Engineer: Which surface of the target does the binder cover?

Analyst: A mostly helical face of an HPt domain-containing protein from Alphaproteobacteria, where hydrophobic side chains lie among charged ones. All structures and outcomes here are computed predictions, and none is a measurement.

Engineer: The target sequence is: MKVRLSLNQRYGVYLENDPMPHHPSPIDHTHLDNFTGGDKALQDEVIDIFIKNAPNYFAALETSSPQDWRTALHRLKGAARSIGAKPLALLAQTAEKAEPKDYEAHRCALRQEIARLKSTIAR

The starting design, a 76-residue minibinder, is: PLTRRERIEELLRNMVRDIVEARAAAEGTEEEEEEIEEAADSMRDFAEQFFEYYGAPDSMERFLAAFEEALEEESQ

Predicted structure:
Amino acid sequence: MKVRLSLNQRYGVYLENDPMPHHPSPIDHTHLDNFTGGDKALQDEVIDIFIKNAPNYFAALETSSPQDWRTALHRLKGAARSIGAKPLALLAQTAEKAEPKDYEAHRCALRQEIARLKSTIAR
Amino acid sequence: PLTRRERIEELLRNMVRDIVEARAAAEGTEEEEEEIEEAADSMRDFAEQFFEYYGAPDSMERFLAAFEEALEEESQ
């Protein structure tokens, strides 16, 4: 039975123990192909929606409240997973557990990764 | 040809169908439960992005409520 693997492949579900890639691209194109059934125009649309919403996700990180921080990171993590942005999702997962003294360092890492992701799209 | 919105709505409906079918077929292992819940969370997050982008919060609420009802019908 491959129902479990098919769901993971199709919708980008990542169990906590998934291995990290040796050379992580900002977006997993195999995920996008499975997610969209190989429809390149739909892939572009899904990515475009994420990029246009990204400023809202990052604005929510400008908080000192641990509750608001965790909520914002959980949301960013889910959004990143939905488009196959595995490195960004992993950074968000890690940042979700951070203490307030480390928030700015995590903001910097997340900003660097979203910039890397955007540069790959912009080619 | 379908519009941008209609293509993504079809994708969302396909996600709901596949998650509900996976729940119905699950043998109940911890790994299966985790995979189903993670896929459901991913779908909820994507639906929120979509409906927020198109300014349709009432449609979002109805969509997610129907999903939760269908998912509950397949569990014990």

Each variant edits the incumbent, meaning the best design so far. What about serine in place of Asp45 and aspartate in place of Gln49, both in binder helix 2? Asp45 rests on target Gly78, while Gln49 hydrogen-bonds to target Asn53, Tyr57 and Ser82.

Analyst: The pair brings a large predicted gain and becomes the incumbent. Ser45 hydrogen-bonds to the backbone of target Arg75 and fits against Gly78 and Ala79. Asp49 keeps the bonds to Asn53 and Tyr57 and adds a salt bridge to Arg75. Moving the acid may suit both sites, but neither edit can be credited alone.

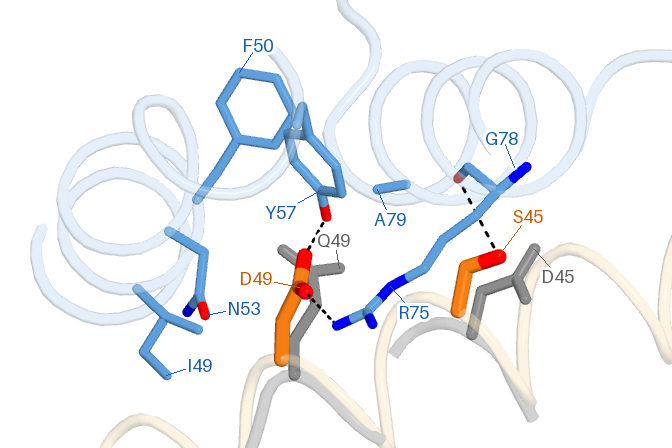
Serine in place of Asp45 and aspartate in place of Gln49 near target Asn53, Tyr57, Arg75 and Gly78, with old side chains gray, new ones orange and target residues blue. Throughout, dashed lines are the polar contacts of just the one model drawn; the discussion ignores those that don't recur across predictions.

Engineer: Along that helix, binder Glu52 forms a salt bridge with target Arg75. What does tyrosine in its place do?

Analyst: Predicted binding is essentially unchanged, so the incumbent stays. The tyrosine only grazes target Asn53, which suggests the lost bridge is dispensable.

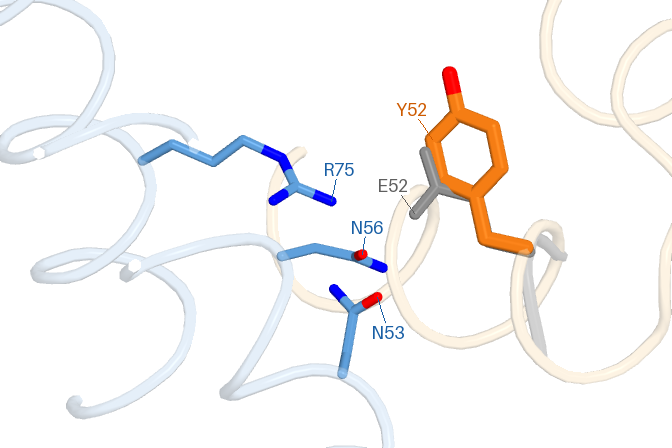
Tyrosine in place of Glu52, with target Asn53, Asn56 and Arg75.

Engineer: And proline in place of Asp49, which touches target Asn53, Tyr57 and Arg75?

Analyst: That variant is much less likely to bind, by the model, and is dropped. It has no reliable placement on the target. Proline lacks both the carboxylate and a backbone amide hydrogen, so it probably sacrifices polar contacts and distorts the helix.

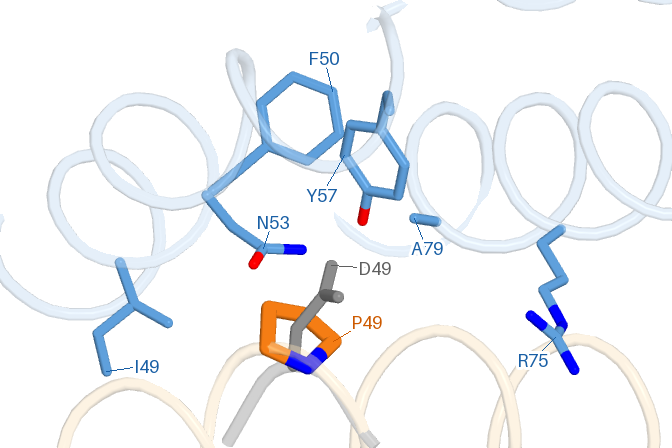
Proline in place of Asp49, with target Asn53, Tyr57 and Arg75.

Engineer: Take aspartate in place of Glu32 and histidine in place of Phe46. Glu32 touches target Arg4, and Phe46 sits against target Phe35, Val46 and Ser82.

Analyst: The predicted loss is large, and both edits are discarded. The model finds no convincing pose. A polar ring in a hydrophobic site is a plausible cause, though the aspartate could contribute.

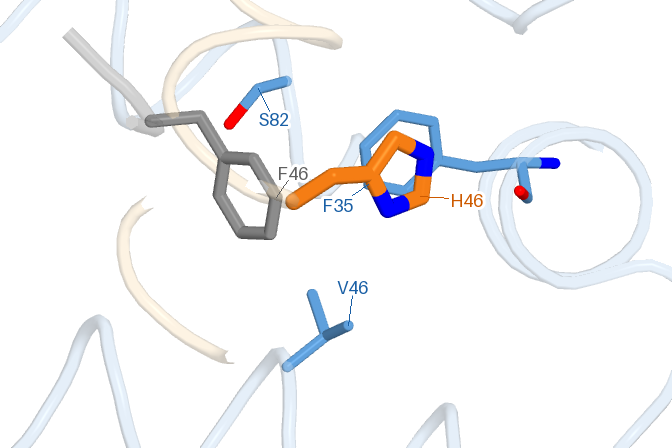
Histidine in place of Phe46, overlaid on the incumbent's pose, with target Phe35, Val46 and Ser82.

Engineer: Binder Ser42, also in helix 2, hardly reaches target Gly78, Arg81 and Ser82. How does methionine fare there?

Analyst: It is predicted to bind better and becomes the incumbent. Met42 nestles against target Tyr11, Arg81 and Ser82, and binder Ile19 now meets target Leu7. The long, flexible side chain probably fills space that serine leaves empty.

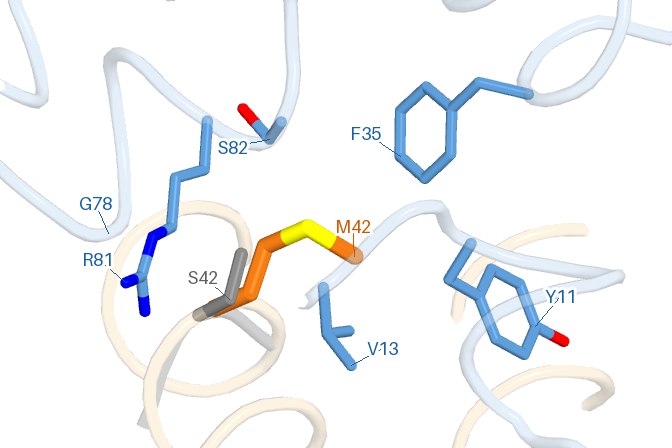
Methionine in place of Ser42, with target Tyr11, Arg81 and Ser82.

Engineer: What about leucine in place of that Met42, with its hold on target Tyr11, Arg81 and Ser82?

Analyst: Predicted binding is sharply reduced, so methionine stays. Leucine touches target Phe35 and Arg81 but loses Tyr11 and Ser82. Hydrophobicity alone seems insufficient without those partners.

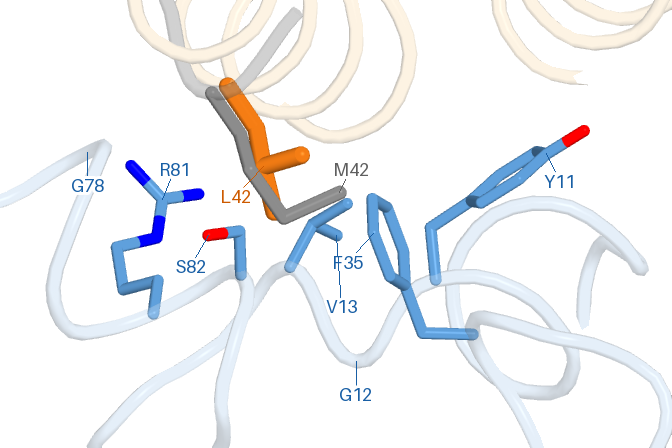
Leucine in place of Met42, with target Tyr11, Phe35, Arg81 and Ser82.

Engineer: In binder helix 1, Met15 lies against target Tyr11 and Phe35. Suppose it becomes phenylalanine.

Analyst: The prediction holds level, and the incumbent stands. Phenylalanine meets the same two rings, so either hydrophobic side chain apparently serves.

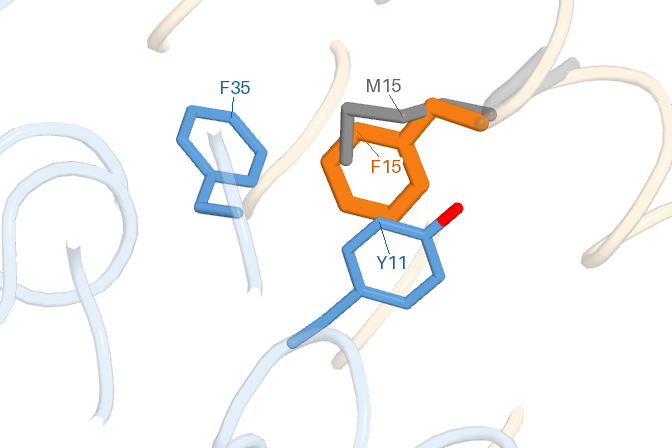
Phenylalanine in place of Met15, with target Tyr11 and Phe35.

Engineer: What of serine in place of Glu52, the salt-bridge partner of target Arg75?

Analyst: There is no real predicted change, and Glu52 remains. Serine hydrogen-bonds to target Asn53 instead. With large and small replacements both tolerated, this position looks permissive.

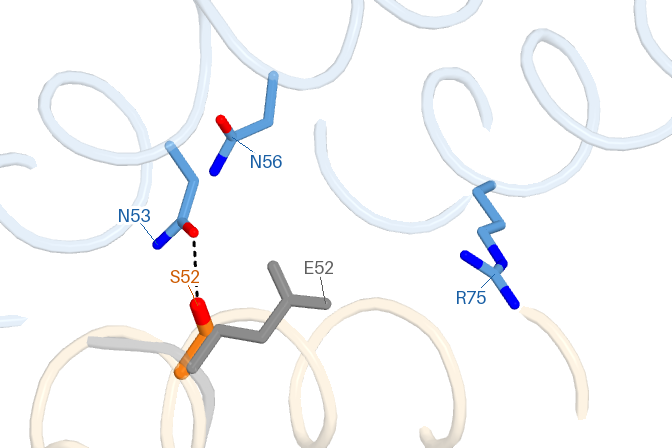
Serine in place of Glu52, with target Asn53 and Arg75.

Engineer: Binder Glu27 is in a loop, with no lasting target contact. What happens with lysine in its place?

Analyst: It is about as likely to bind, by the model, and is not kept. Lysine finds no steady partner either, which probably explains why reversing the charge matters so little.

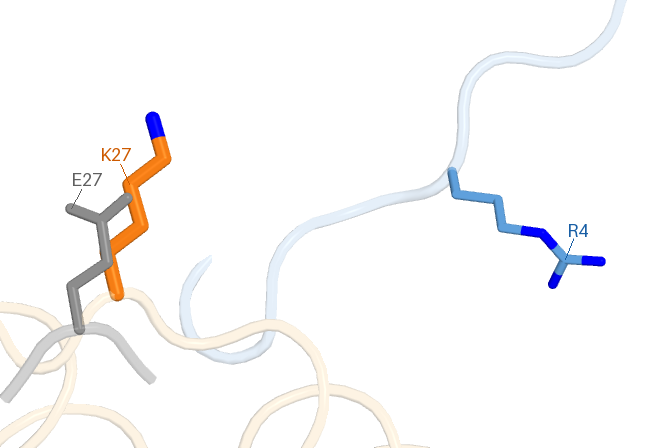
Lysine in place of Glu27, with target Arg4.

Engineer: How about serine in place of Asp49, which lies against target Asn53 and Tyr57 and pairs with Arg75?

Analyst: It is predicted to destabilize the complex greatly, so aspartate stays. Serine still hydrogen-bonds to Asn53 and Tyr57, but loses the packing against them and the salt bridge. Aspartate's fit and charge together seem to supply what hydrogen bonds alone cannot.

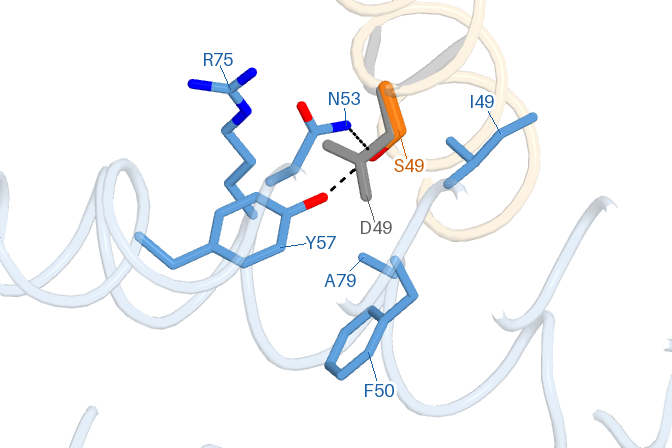
Serine in place of Asp49, with target Asn53, Tyr57 and Arg75.

Engineer: Binder Leu11, in helix 1, leans on target Phe35. What does isoleucine do there?

Analyst: Predicted binding is improved, making this the incumbent. Ile11 still meets Phe35, while binder Arg4 gains contact with target Ala41 and Leu42, and binder Arg7 settles against target Asp39. The different branching may let the start of the helix sit closer.

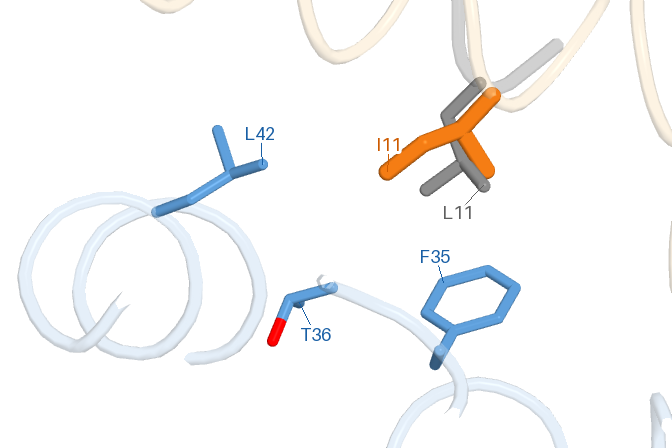
Isoleucine in place of Leu11, with target Phe35, Thr36 and Leu42.

Engineer: Consider leucine in place of Glu35, in helix 2. The glutamate touches target Leu7, Asn8 and Tyr14, with hydrogen bonds to the latter two.

Analyst: Predicted binding is about the same, and the edit is left behind. Leucine lies against target Arg4, Val13, Tyr14 and Leu15, and neighboring contacts shift. This stretch of the target, largely loop, may accommodate either arrangement.

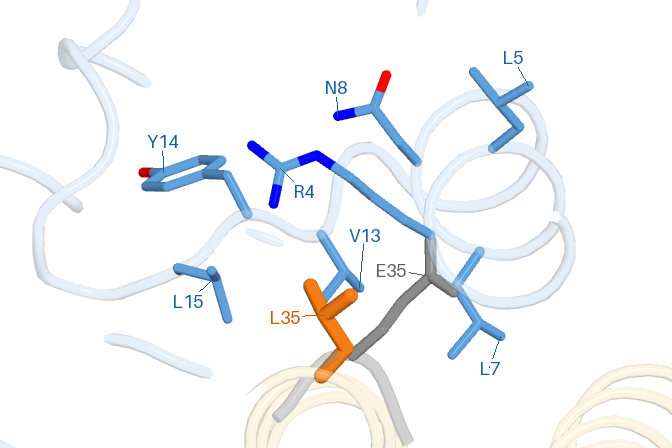
Leucine in place of Glu35, with target Arg4, Leu7, Asn8, Val13, Tyr14 and Leu15.

Engineer: What about lysine in place of Arg5 and leucine in place of Glu21, both in helix 1? Arg5 just brushes target Glu45, and Glu21 has no regular partner.

Analyst: The pair is neutral in the prediction and is not adopted. Neither new residue holds a target contact, so there is probably little to gain or lose.

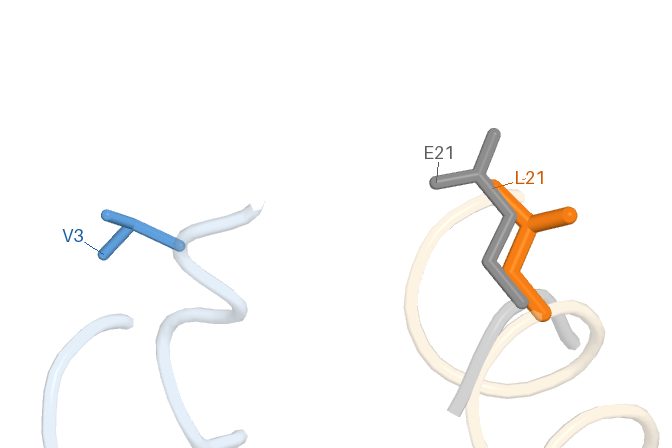
Leucine in place of Glu21, with target Val3.

Engineer: The binder's own Arg4 rests on target Ala41, Leu42 and Glu45, forming a salt bridge with that glutamate. And with isoleucine in its place?

Analyst: That is a predicted gain, and it takes over as the incumbent. Ile4 touches the same three residues without the bridge, and binder Tyr53 now hydrogen-bonds to target Glu45. A compact hydrophobic side chain likely suits Ala41 and Leu42, while the glutamate finds another partner.

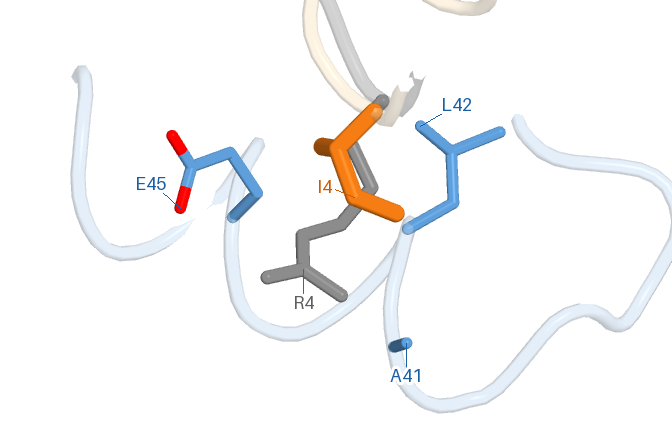
Isoleucine in place of binder Arg4, with target Ala41, Leu42 and Glu45.

Engineer: Now take lysine in place of Arg7 and arginine in place of Glu48. Arg7 touches target Leu42 and pairs with Asp39, while Glu48 pairs with target Arg75.

Analyst: Predicted binding barely moves, so the incumbent is retained. Lys7 preserves both contacts. Arg48 loses the bridge yet still lies against Arg75, which suggests the charge at 48 is not essential.

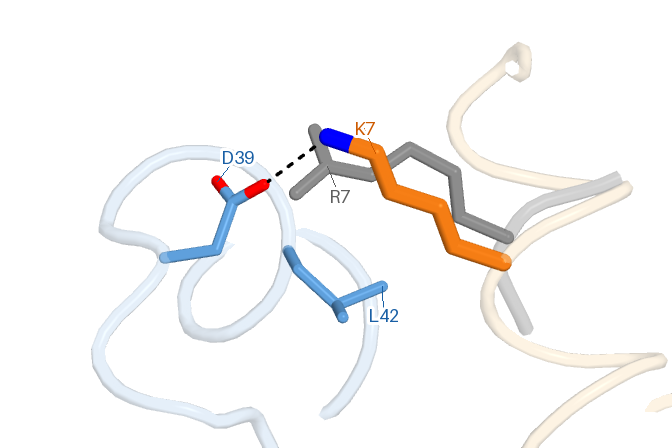
Lysine in place of Arg7, with target Asp39 and Leu42.

Engineer: Tyrosine in place of Phe46 adds a hydroxyl to the ring that contacts target Phe35, Val46 and Ser82. How does that go?

Analyst: It is predicted to bind far worse, and phenylalanine stays. Tyr46 hydrogen-bonds to the backbone of target Val46 and reaches Ile49 and Ile83, but loses Phe35. Binder Met42 also stops packing against target Ser82. Accommodating the hydroxyl probably displaces the ring, consistent with a site that prefers a nonpolar group.

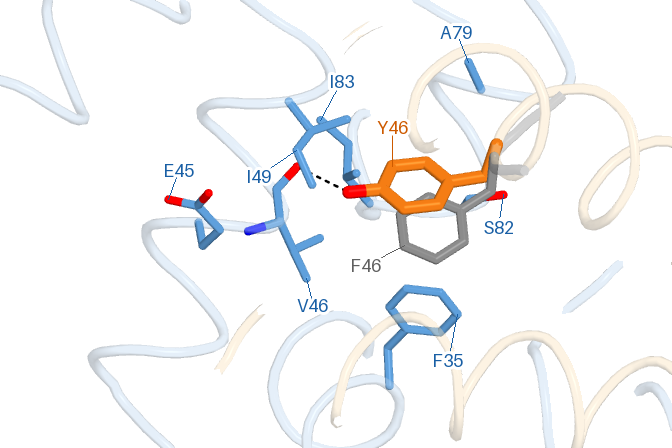
Tyrosine in place of Phe46, with target Phe35, Val46, Ile49, Ser82 and Ile83.

Engineer: And asparagine in place of Met42, which nestles against target Tyr11, Arg81 and Ser82?

Analyst: Predicted binding is comparable, and methionine is kept. Asparagine touches Arg81 and makes backbone hydrogen bonds with Tyr11 and Ser82. Unlike leucine, it retains all three partners, so engaging them may matter more than being hydrophobic.

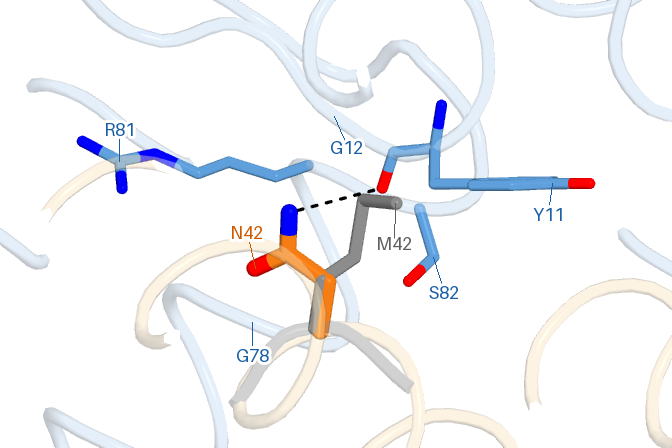
Asparagine in place of Met42, with target Tyr11, Arg81 and Ser82.

Engineer: Binder Ala25, in helix 1, touches target Arg4. What does glutamine offer there?

Analyst: No predicted gain or loss to speak of, so alanine remains. Glutamine hydrogen-bonds to that arginine, but such a bond at the rim may be worth little more than one to water.

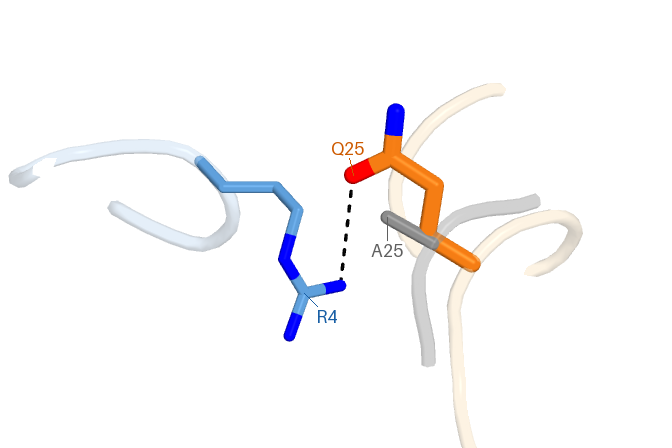
Glutamine in place of Ala25, with target Arg4.

Engineer: What about valine in place of Ile4 and histidine in place of Glu48? Ile4 covers target Ala41, Leu42 and Glu45, and Glu48 pairs with target Arg75.

Analyst: The variant is predicted to bind about equally well and is not carried forward. Val4 keeps Leu42 and Glu45, and His48 hydrogen-bonds to Arg75. Binder Asp49 also loses its bridge to Arg75, so that bridge alone probably does not explain why aspartate is favored.

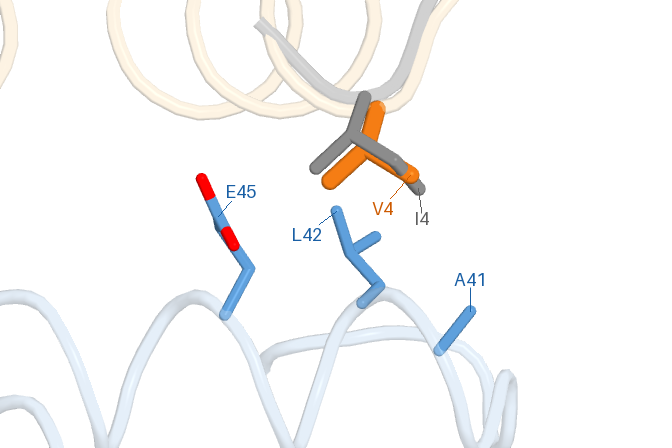
Valine in place of Ile4, with target Ala41, Leu42 and Glu45.

Engineer: Which design is best overall?

Analyst: The one carrying Ile4, Ile11, Met42, Ser45 and Asp49. It is predicted to bind far better than the start, with a confidently modelled interface.

Its sequence is: PLTIRERIEEILRNMVRDIVEARAAAEGTEEEEEEIEEAADMMRSFAEDFFEYYGAPDSMERFLAAFEEALEEESQ

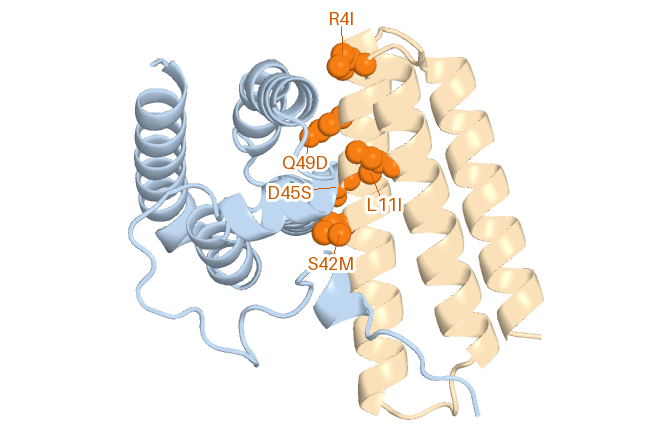
The whole final complex, with the target pale blue, the binder pale orange and side chains that differ from the start as orange spheres.

Engineer: So what does this target want from a binder?

Analyst: The predictions favor hydrophobic cover for target Phe35, Leu42 and Val46, with phenylalanine at binder position 46, isoleucine at 11, methionine or phenylalanine at 15 and a compact nonpolar residue at 4. Position 42 does best engaging target Tyr11, Arg81 and Ser82 together, as methionine and asparagine do. They also favor aspartate at 49, against target Asn53 and Tyr57, accompanied by serine at 45 beside target Gly78 and Ala79.

Binder positions 25, 27, 35, 48 and 52 look tolerant. The edits to avoid, by the model, are polar rings at 46, leucine at 42, and proline or serine at 49.